# Reshaping a nanobody against ribosomal protein bS6

The target was small ribosomal subunit protein bS6 from the PVC group of bacteria, possibly just one domain of it.

Target sequence: MRRYEAMVIFPGEMDTEQLNAAVEAVRKEVEAAGGTVDNVTRMGKRTFARILQSPRKLAEGYYVLYELRLDPAKVDALRGRLALRDEVYRVQIVRIEEREQAAGSVRSKDEPGEAVGAEADKR

Starting nanobody (VHH): QVQLQESGGGLVQAGGSLRLSCAASGNISSINSAGWYRQAPGKEREFVAGIRGVETYYADSVKGRFTISRDNAKNTVYLQMNSLKPEDTAVYYCAASFIGLYKEYWGQGTQVTVSS

Numbering runs sequentially along each chain and follows no antibody scheme. All structures and effects on binding here are a prediction model's estimates, and none was measured.

The site centred on a target helix carrying D76, A77, G80, R81, A83 and L84, and on the following loop, R85 to V88. The nanobody began by engaging it with all three binding loops (CDRs) and with framework residues, including Y37 and F47. Each round made one or more replacements in the parent, meaning the best design so far.

## Round 1: G50L and R52Y

G50L and R52Y, both in CDR2, made the design far inferior by the score. Binder G50 had grazed target L84, while R52 had hydrogen-bonded to the backbone of target A83, R85 and V88. The variant had no reliable placement on the target. Added bulk or lost hydrogen bonds could each have been responsible.

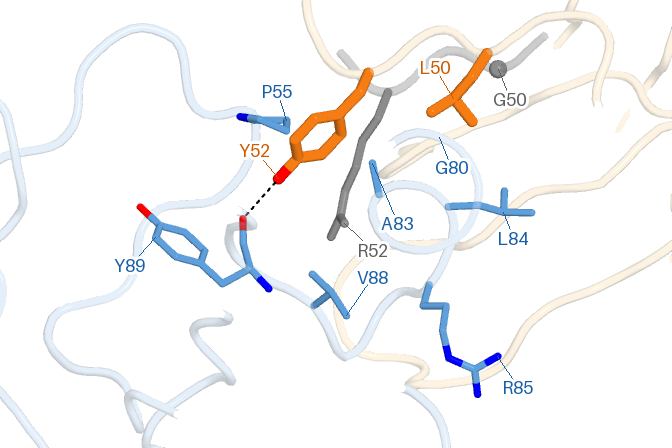
G50L and R52Y near target A83, L84, R85 and V88, with old side chains gray, new ones orange and target residues blue. The close-ups each come from a single predicted structure, whose polar contacts are dashed; the text goes by what most predictions agree on, which may be fewer bonds.

## Round 2: R52Q

With R52Q alone, the modelled interaction got much weaker, and no dependable pose emerged. Glutamine can donate hydrogen bonds, but it is shorter than arginine and neutral. It probably could not replace a charged group reaching several of the target's backbone oxygens at once.

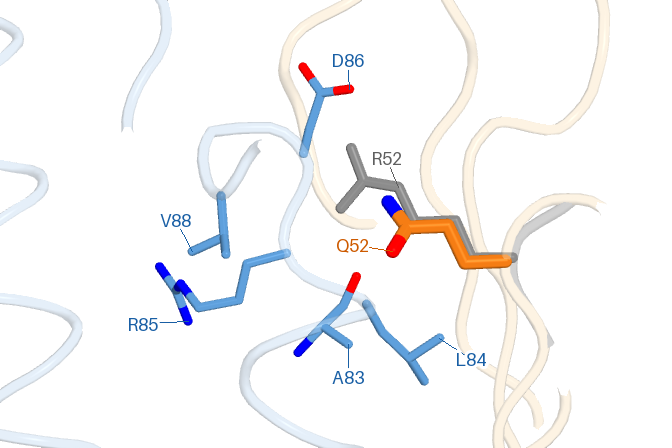
R52Q overlaid on the parent's pose, beside target A83, R85 and V88.

## Round 3: I99L and Y102A

The CDR3 replacements I99L and Y102A were predicted to be helpful, and this design became the parent. Binder position 99 made no stable contact before or after. Y102 had rested against target D86 and E87, with a backbone hydrogen bond to D86, and alanine kept none of this. The contacts did not explain the gain, and neither replacement could be credited separately.

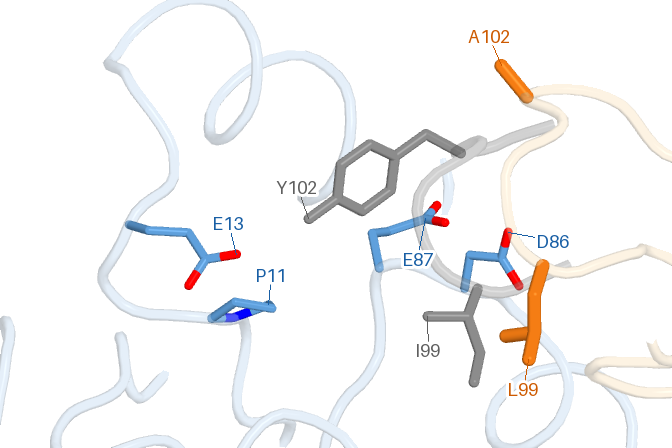
I99L and Y102A, with target P11, E13, D86 and E87.

## Round 4: A59F

A59F, in CDR2, left the nanobody much less likely to bind, by the model. The alanine had just brushed target A77, and with phenylalanine the placement became uncertain. There may have been too little room for a ring beside the helix.

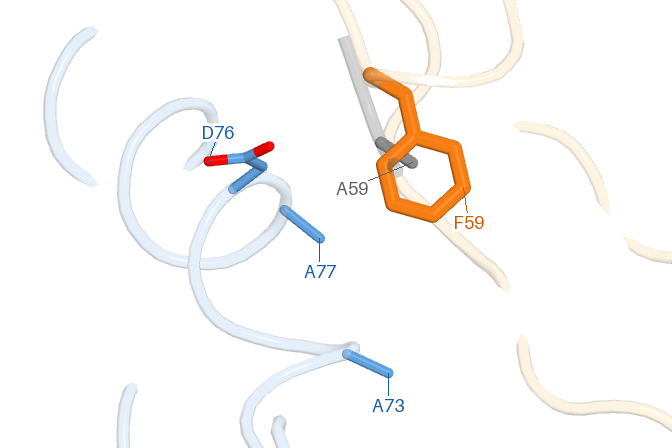
A59F near target A73, D76 and A77.

## Round 5: R52M and Y57R

Combining R52M and Y57R in CDR2 was predicted to be very harmful. In this parent, binder R52 bonded to the backbone of target A83, R85, D86 and V88, and Y57 lay against G80, A83 and L84. No convincing complex remained. Methionine cannot donate those bonds, and arginine at 57 put a charge on a largely nonpolar patch, so either could have mattered.

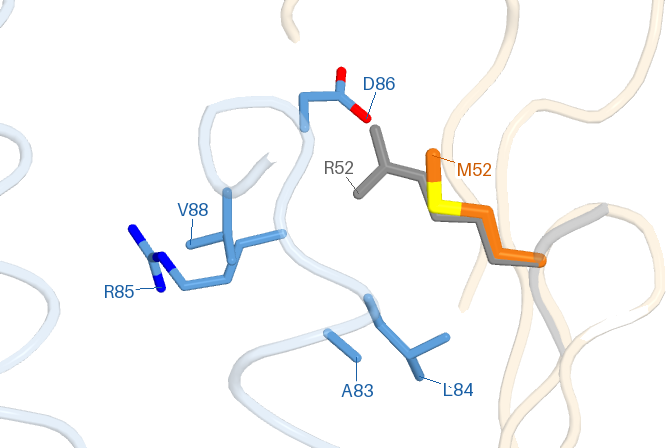
R52M overlaid on the parent's pose, beside target A83 to D86 and V88.

## Round 6: G35I

The CDR1 replacement G35I was far inferior by the score. Glycine had made only slight contact with target L84, and the variant found no settled position. Isoleucine might seem a natural partner for leucine, but it probably filled space that L84 needed.

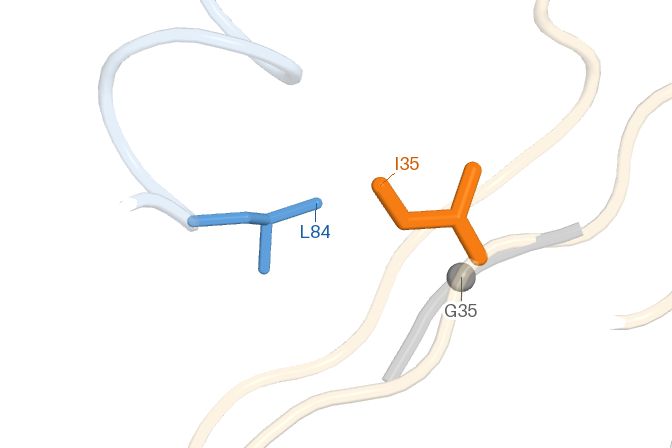
G35I next to target L84.

## Round 7: S33T and Y57F

After S33T in CDR1 and Y57F in CDR2, the modelled interaction was much weaker. Binder S33 had touched target L84 and hydrogen-bonded to its backbone, while Y57 had covered G80, A83 and L84. Merely adding a methyl group and removing a hydroxyl left the pose unreliable, though which change mattered was unresolved.

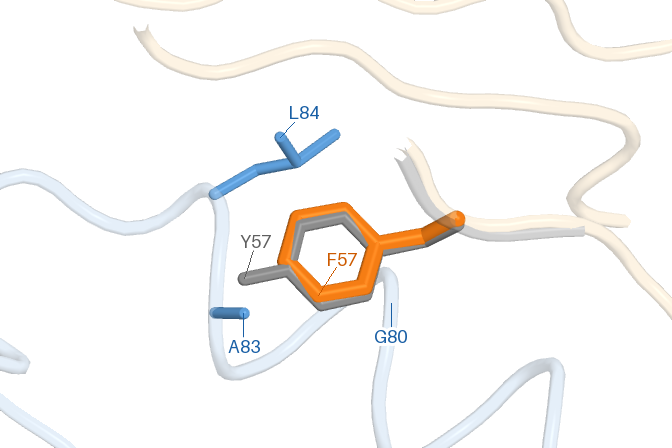
Y57F overlaid on the parent's pose, beside target G80, A83 and L84.

## Round 8: S33D

S33D made binding far less likely, by the model. Serine's hydrogen bond and packing at target L84 gave way to an uncertain placement. Aspartate is larger and negatively charged, plausibly a poor fit so close to the target's backbone and its acidic D86.

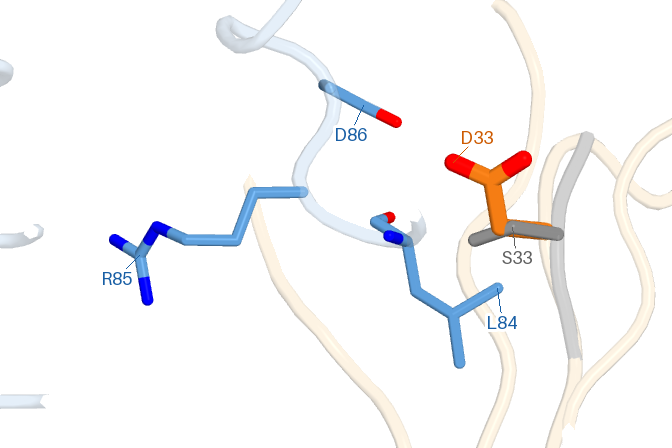
S33D overlaid on the parent's pose, beside target L84, R85 and D86.

## Round 9: V54G and T56L

V54G with T56L was predicted to be harmless but no real help, so the parent was kept. Neither CDR2 position held a lasting contact with the target before or after, which probably explained the tolerance.

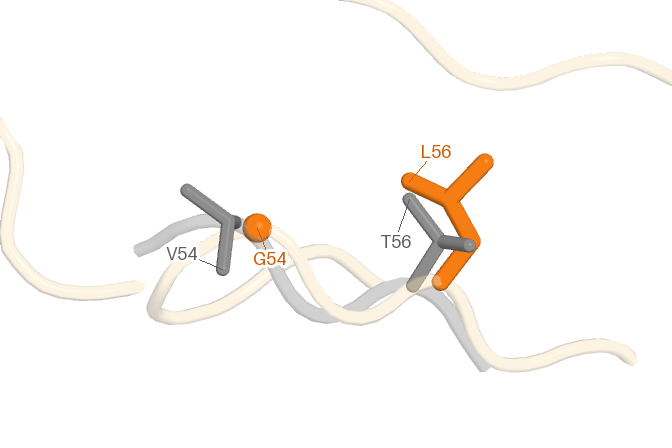
V54G and T56L, with no target residue close enough to draw.

## Round 10: A34F, Y57L and A59I

A34F in CDR1, together with Y57L and A59I in CDR2, proved far inferior by the score. Binder A34 and A59 had skimmed target L84 and A77 respectively, and Y57 had lain along the helix. The model could not place the variant with confidence. Crowding at the former alanines and loss of the flat ring were both possible causes.

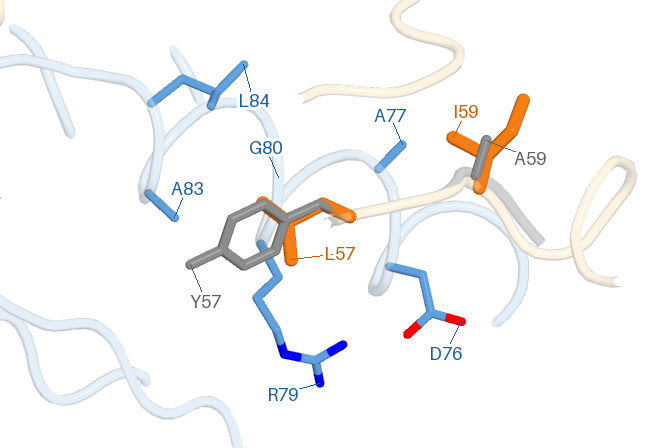
Y57L and A59I overlaid on the parent's pose, beside target D76, A77, G80 and L84.

## Round 11: R52E

R52E was predicted to be very harmful and yielded no trustworthy pose. Binder R52 had been close to the like-charged target R56, so reversing its charge might have looked attractive. However, glutamate cannot donate hydrogen bonds to backbone oxygens and would probably be repelled by them.

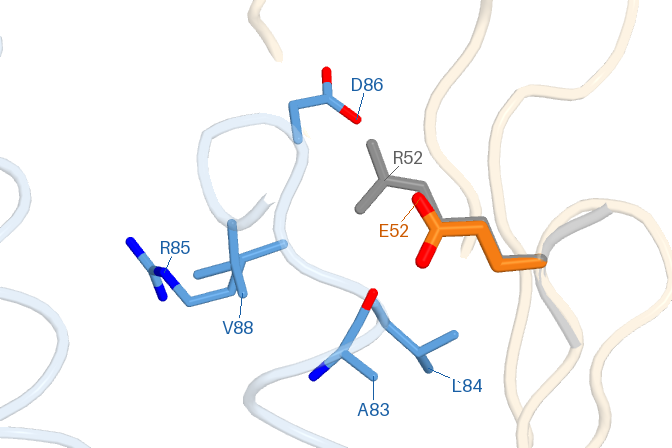
R52E overlaid on the parent's pose, beside target A83, R85, D86 and V88.

## Round 12: N32R and Y58P

The modelled interaction got far weaker with N32R in CDR1 and Y58P in CDR2. Binder N32 had hydrogen-bonded to target D86, and Y58 had lightly touched D76 and A77. No clear pose survived. Arginine may have been too long to pair with D86 from there, or proline may have distorted the binder's strand.

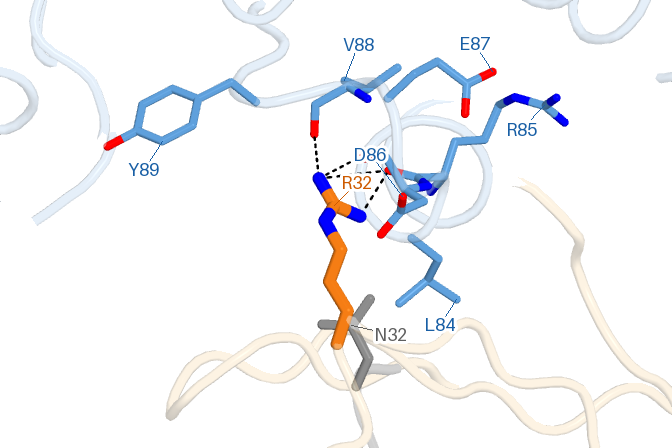
N32R near target R85, D86 and E87.

## Round 13: G35R and S97T

A design with G35R in CDR1 and S97T in CDR3 was much less likely to bind, by the model. Binder G35 had bordered target L84, and S97 had hydrogen-bonded to D86. The variant's placement was unreliable. Crowding at 35 would fit the G35I result, although the threonine could also have contributed.

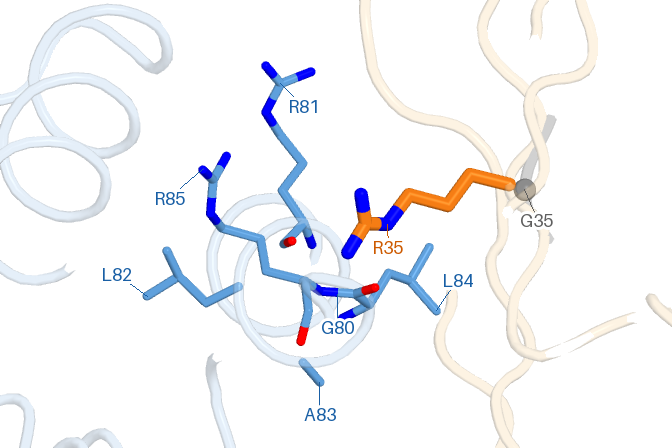
G35R overlaid on the parent's pose, beside target G80 to R85.

## Round 14: R52L, Y58P and L101Y

R52L and Y58P in CDR2, plus L101Y in CDR3, were far inferior by the score, with no credible pose. Binder Y58 and L101 had only marginal contacts, with the target helix and D86 respectively. Losing R52's hydrogen bonds was a likely cause given earlier rounds, but it was not isolated here.

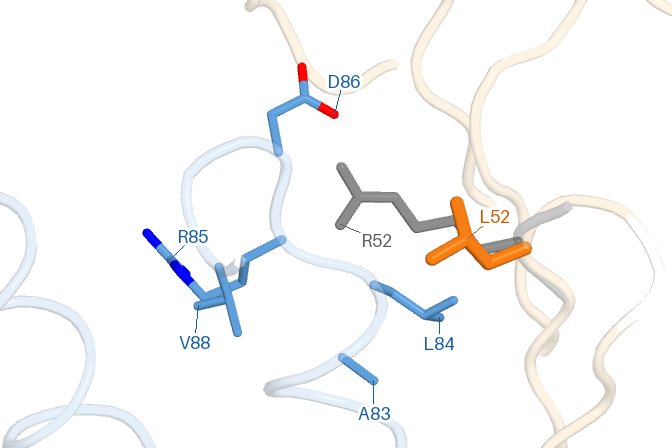
R52L overlaid on the parent's pose, beside target A83, R85, D86 and V88.

## Round 15: G50W and I51W

The adjacent CDR2 replacements G50W and I51W were predicted to do great harm. Both original residues had sat at the edge of contact with target L84, and the variant had no well-defined pose. The large indole rings probably blocked the approach or disturbed the nanobody's own packing.

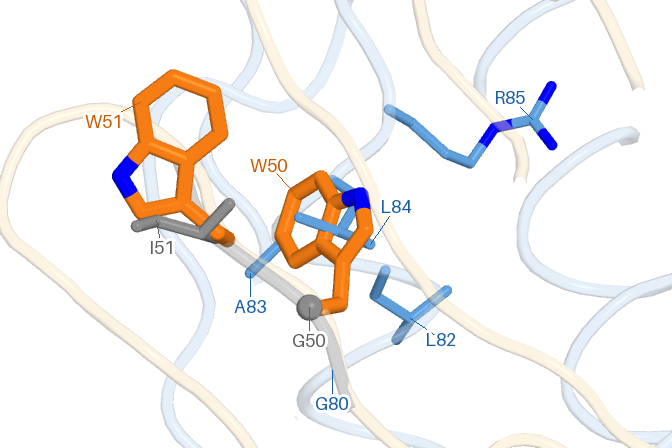
G50W and I51W overlaid on the parent's pose, beside target G80, A83 and L84.

## Round 16: S33G

With S33G in CDR1, the modelled interaction got stronger, and the variant became the parent. Glycine gave up serine's hydrogen bond and only grazed target A83 and L84.

The pose shifted. Binder F47 and Y57 gained contact with target D76, and R52 with A83, while F47 left L84 and Y57 left G80 and A83. Removing the side chain perhaps let the nanobody settle more comfortably, consistent with the poor showing of designs carrying the larger aspartate or threonine.

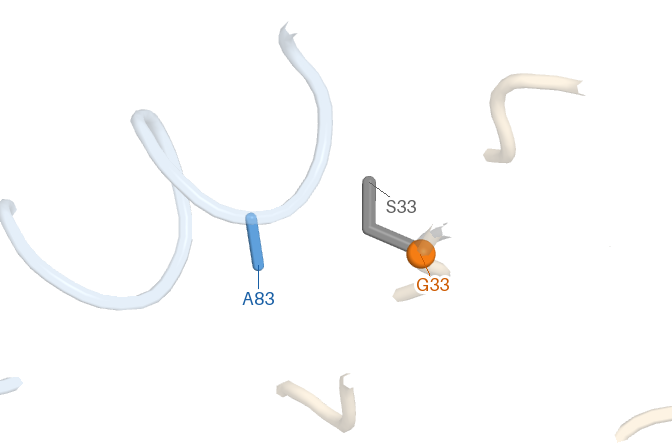
S33G near target A83, with the old binder laid onto the new pose.

## Round 17: R52K

R52K was inferior by the score, and the parent stayed. Arginine had bonded to the backbone of target L82, R85 and V88. Lysine bonded to that of A83, R85 and V88 and touched A83 and Y89.

Elsewhere, binder Y57 and Y58 lost their hold on target D76, S97 left L84, and binder D60 came near the like-charged D76. A long, positive donor thus seemed able to preserve a pose, although arginine's broader tip apparently fitted better.

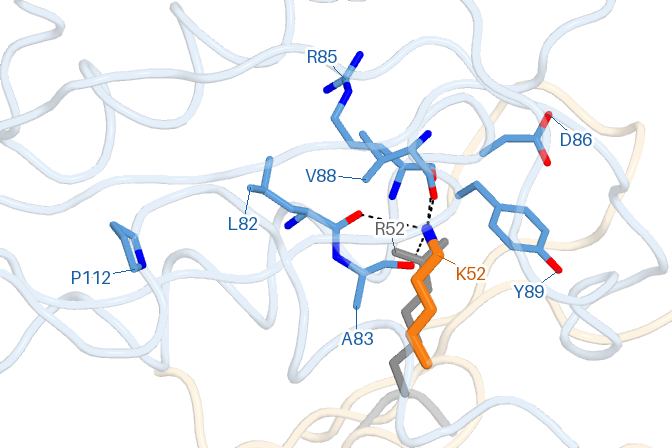
R52K among target L82, A83, R85, V88 and Y89.

## Round 18: V54G, L99V and A102Y

V54G in CDR2, with L99V and A102Y in CDR3, made binding more likely, by the model, and all were kept. Binder position 54 still had no stable contact, and position 99 moved from target P55 to R56. Where A102 had scarcely reached D86, the restored tyrosine packed against P11 and D86, hydrogen-bonded to E13 and R56, and bonded to D86 through its own backbone.

The pose shifted again. Binder Y57 regained target G80 and A83, and F47 traded D76 for R81, while S97 lost its packing on L84 and E104 its salt bridge to R81. Tyrosine's wider network was a plausible contributor, but no variant isolated it, and round 3 had improved while removing this same residue.

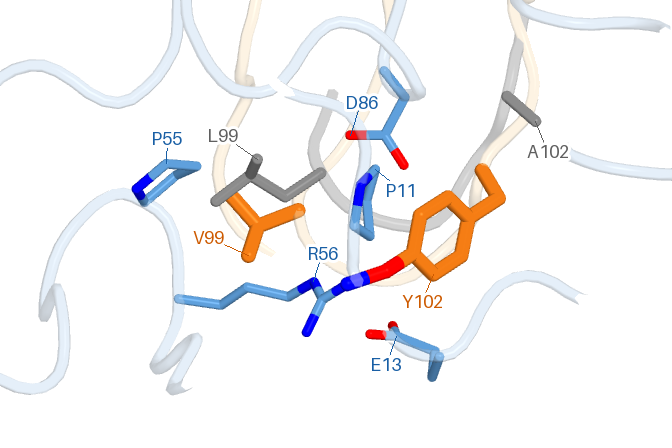
A102Y and L99V, with target P11, E13, P55, R56 and D86.

## The resulting design

The round 18 design was the best overall, far superior to the start by the score, with a confidently predicted interface. Its net replacements were S33G, V54G and I99V.

Final nanobody: QVQLQESGGGLVQAGGSLRLSCAASGNISSINGAGWYRQAPGKEREFVAGIRGGETYYADSVKGRFTISRDNAKNTVYLQMNSLKPEDTAVYYCAASFVGLYKEYWGQGTQVTVSS

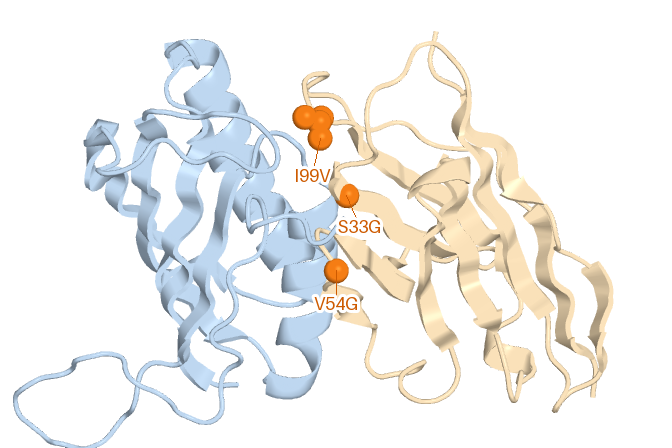
The final complex, with the target pale blue, the binder pale orange and side chains differing from the start as orange spheres.

## What this target wants from a binder

The predictions favored arginine at binder position 52, donating hydrogen bonds to the target backbone around A83, R85 and V88. Lysine was a poorer substitute, and every design with a neutral or acidic residue there fared far worse.

They also favored aromatic cover for the target helix, with binder F47 and Y57 over the stretch from D76 to A83, and Y37 and W106 against L84. At the target's loops, the best design used N32 to bond with D86 and Y102 to link D86, E13 and R56, though the benefit of that tyrosine may depend on its surroundings.

Small residues were preferred close to the helix: glycine at binder positions 33 and 35 and alanine at 59, and probably G50 and A34, which were only changed in combinations. The main things to avoid were bulk at these positions and loss of the positive donor at 52. A faint contact seldom meant spare room, whereas positions 54 and 56, clear of the target, tolerated change.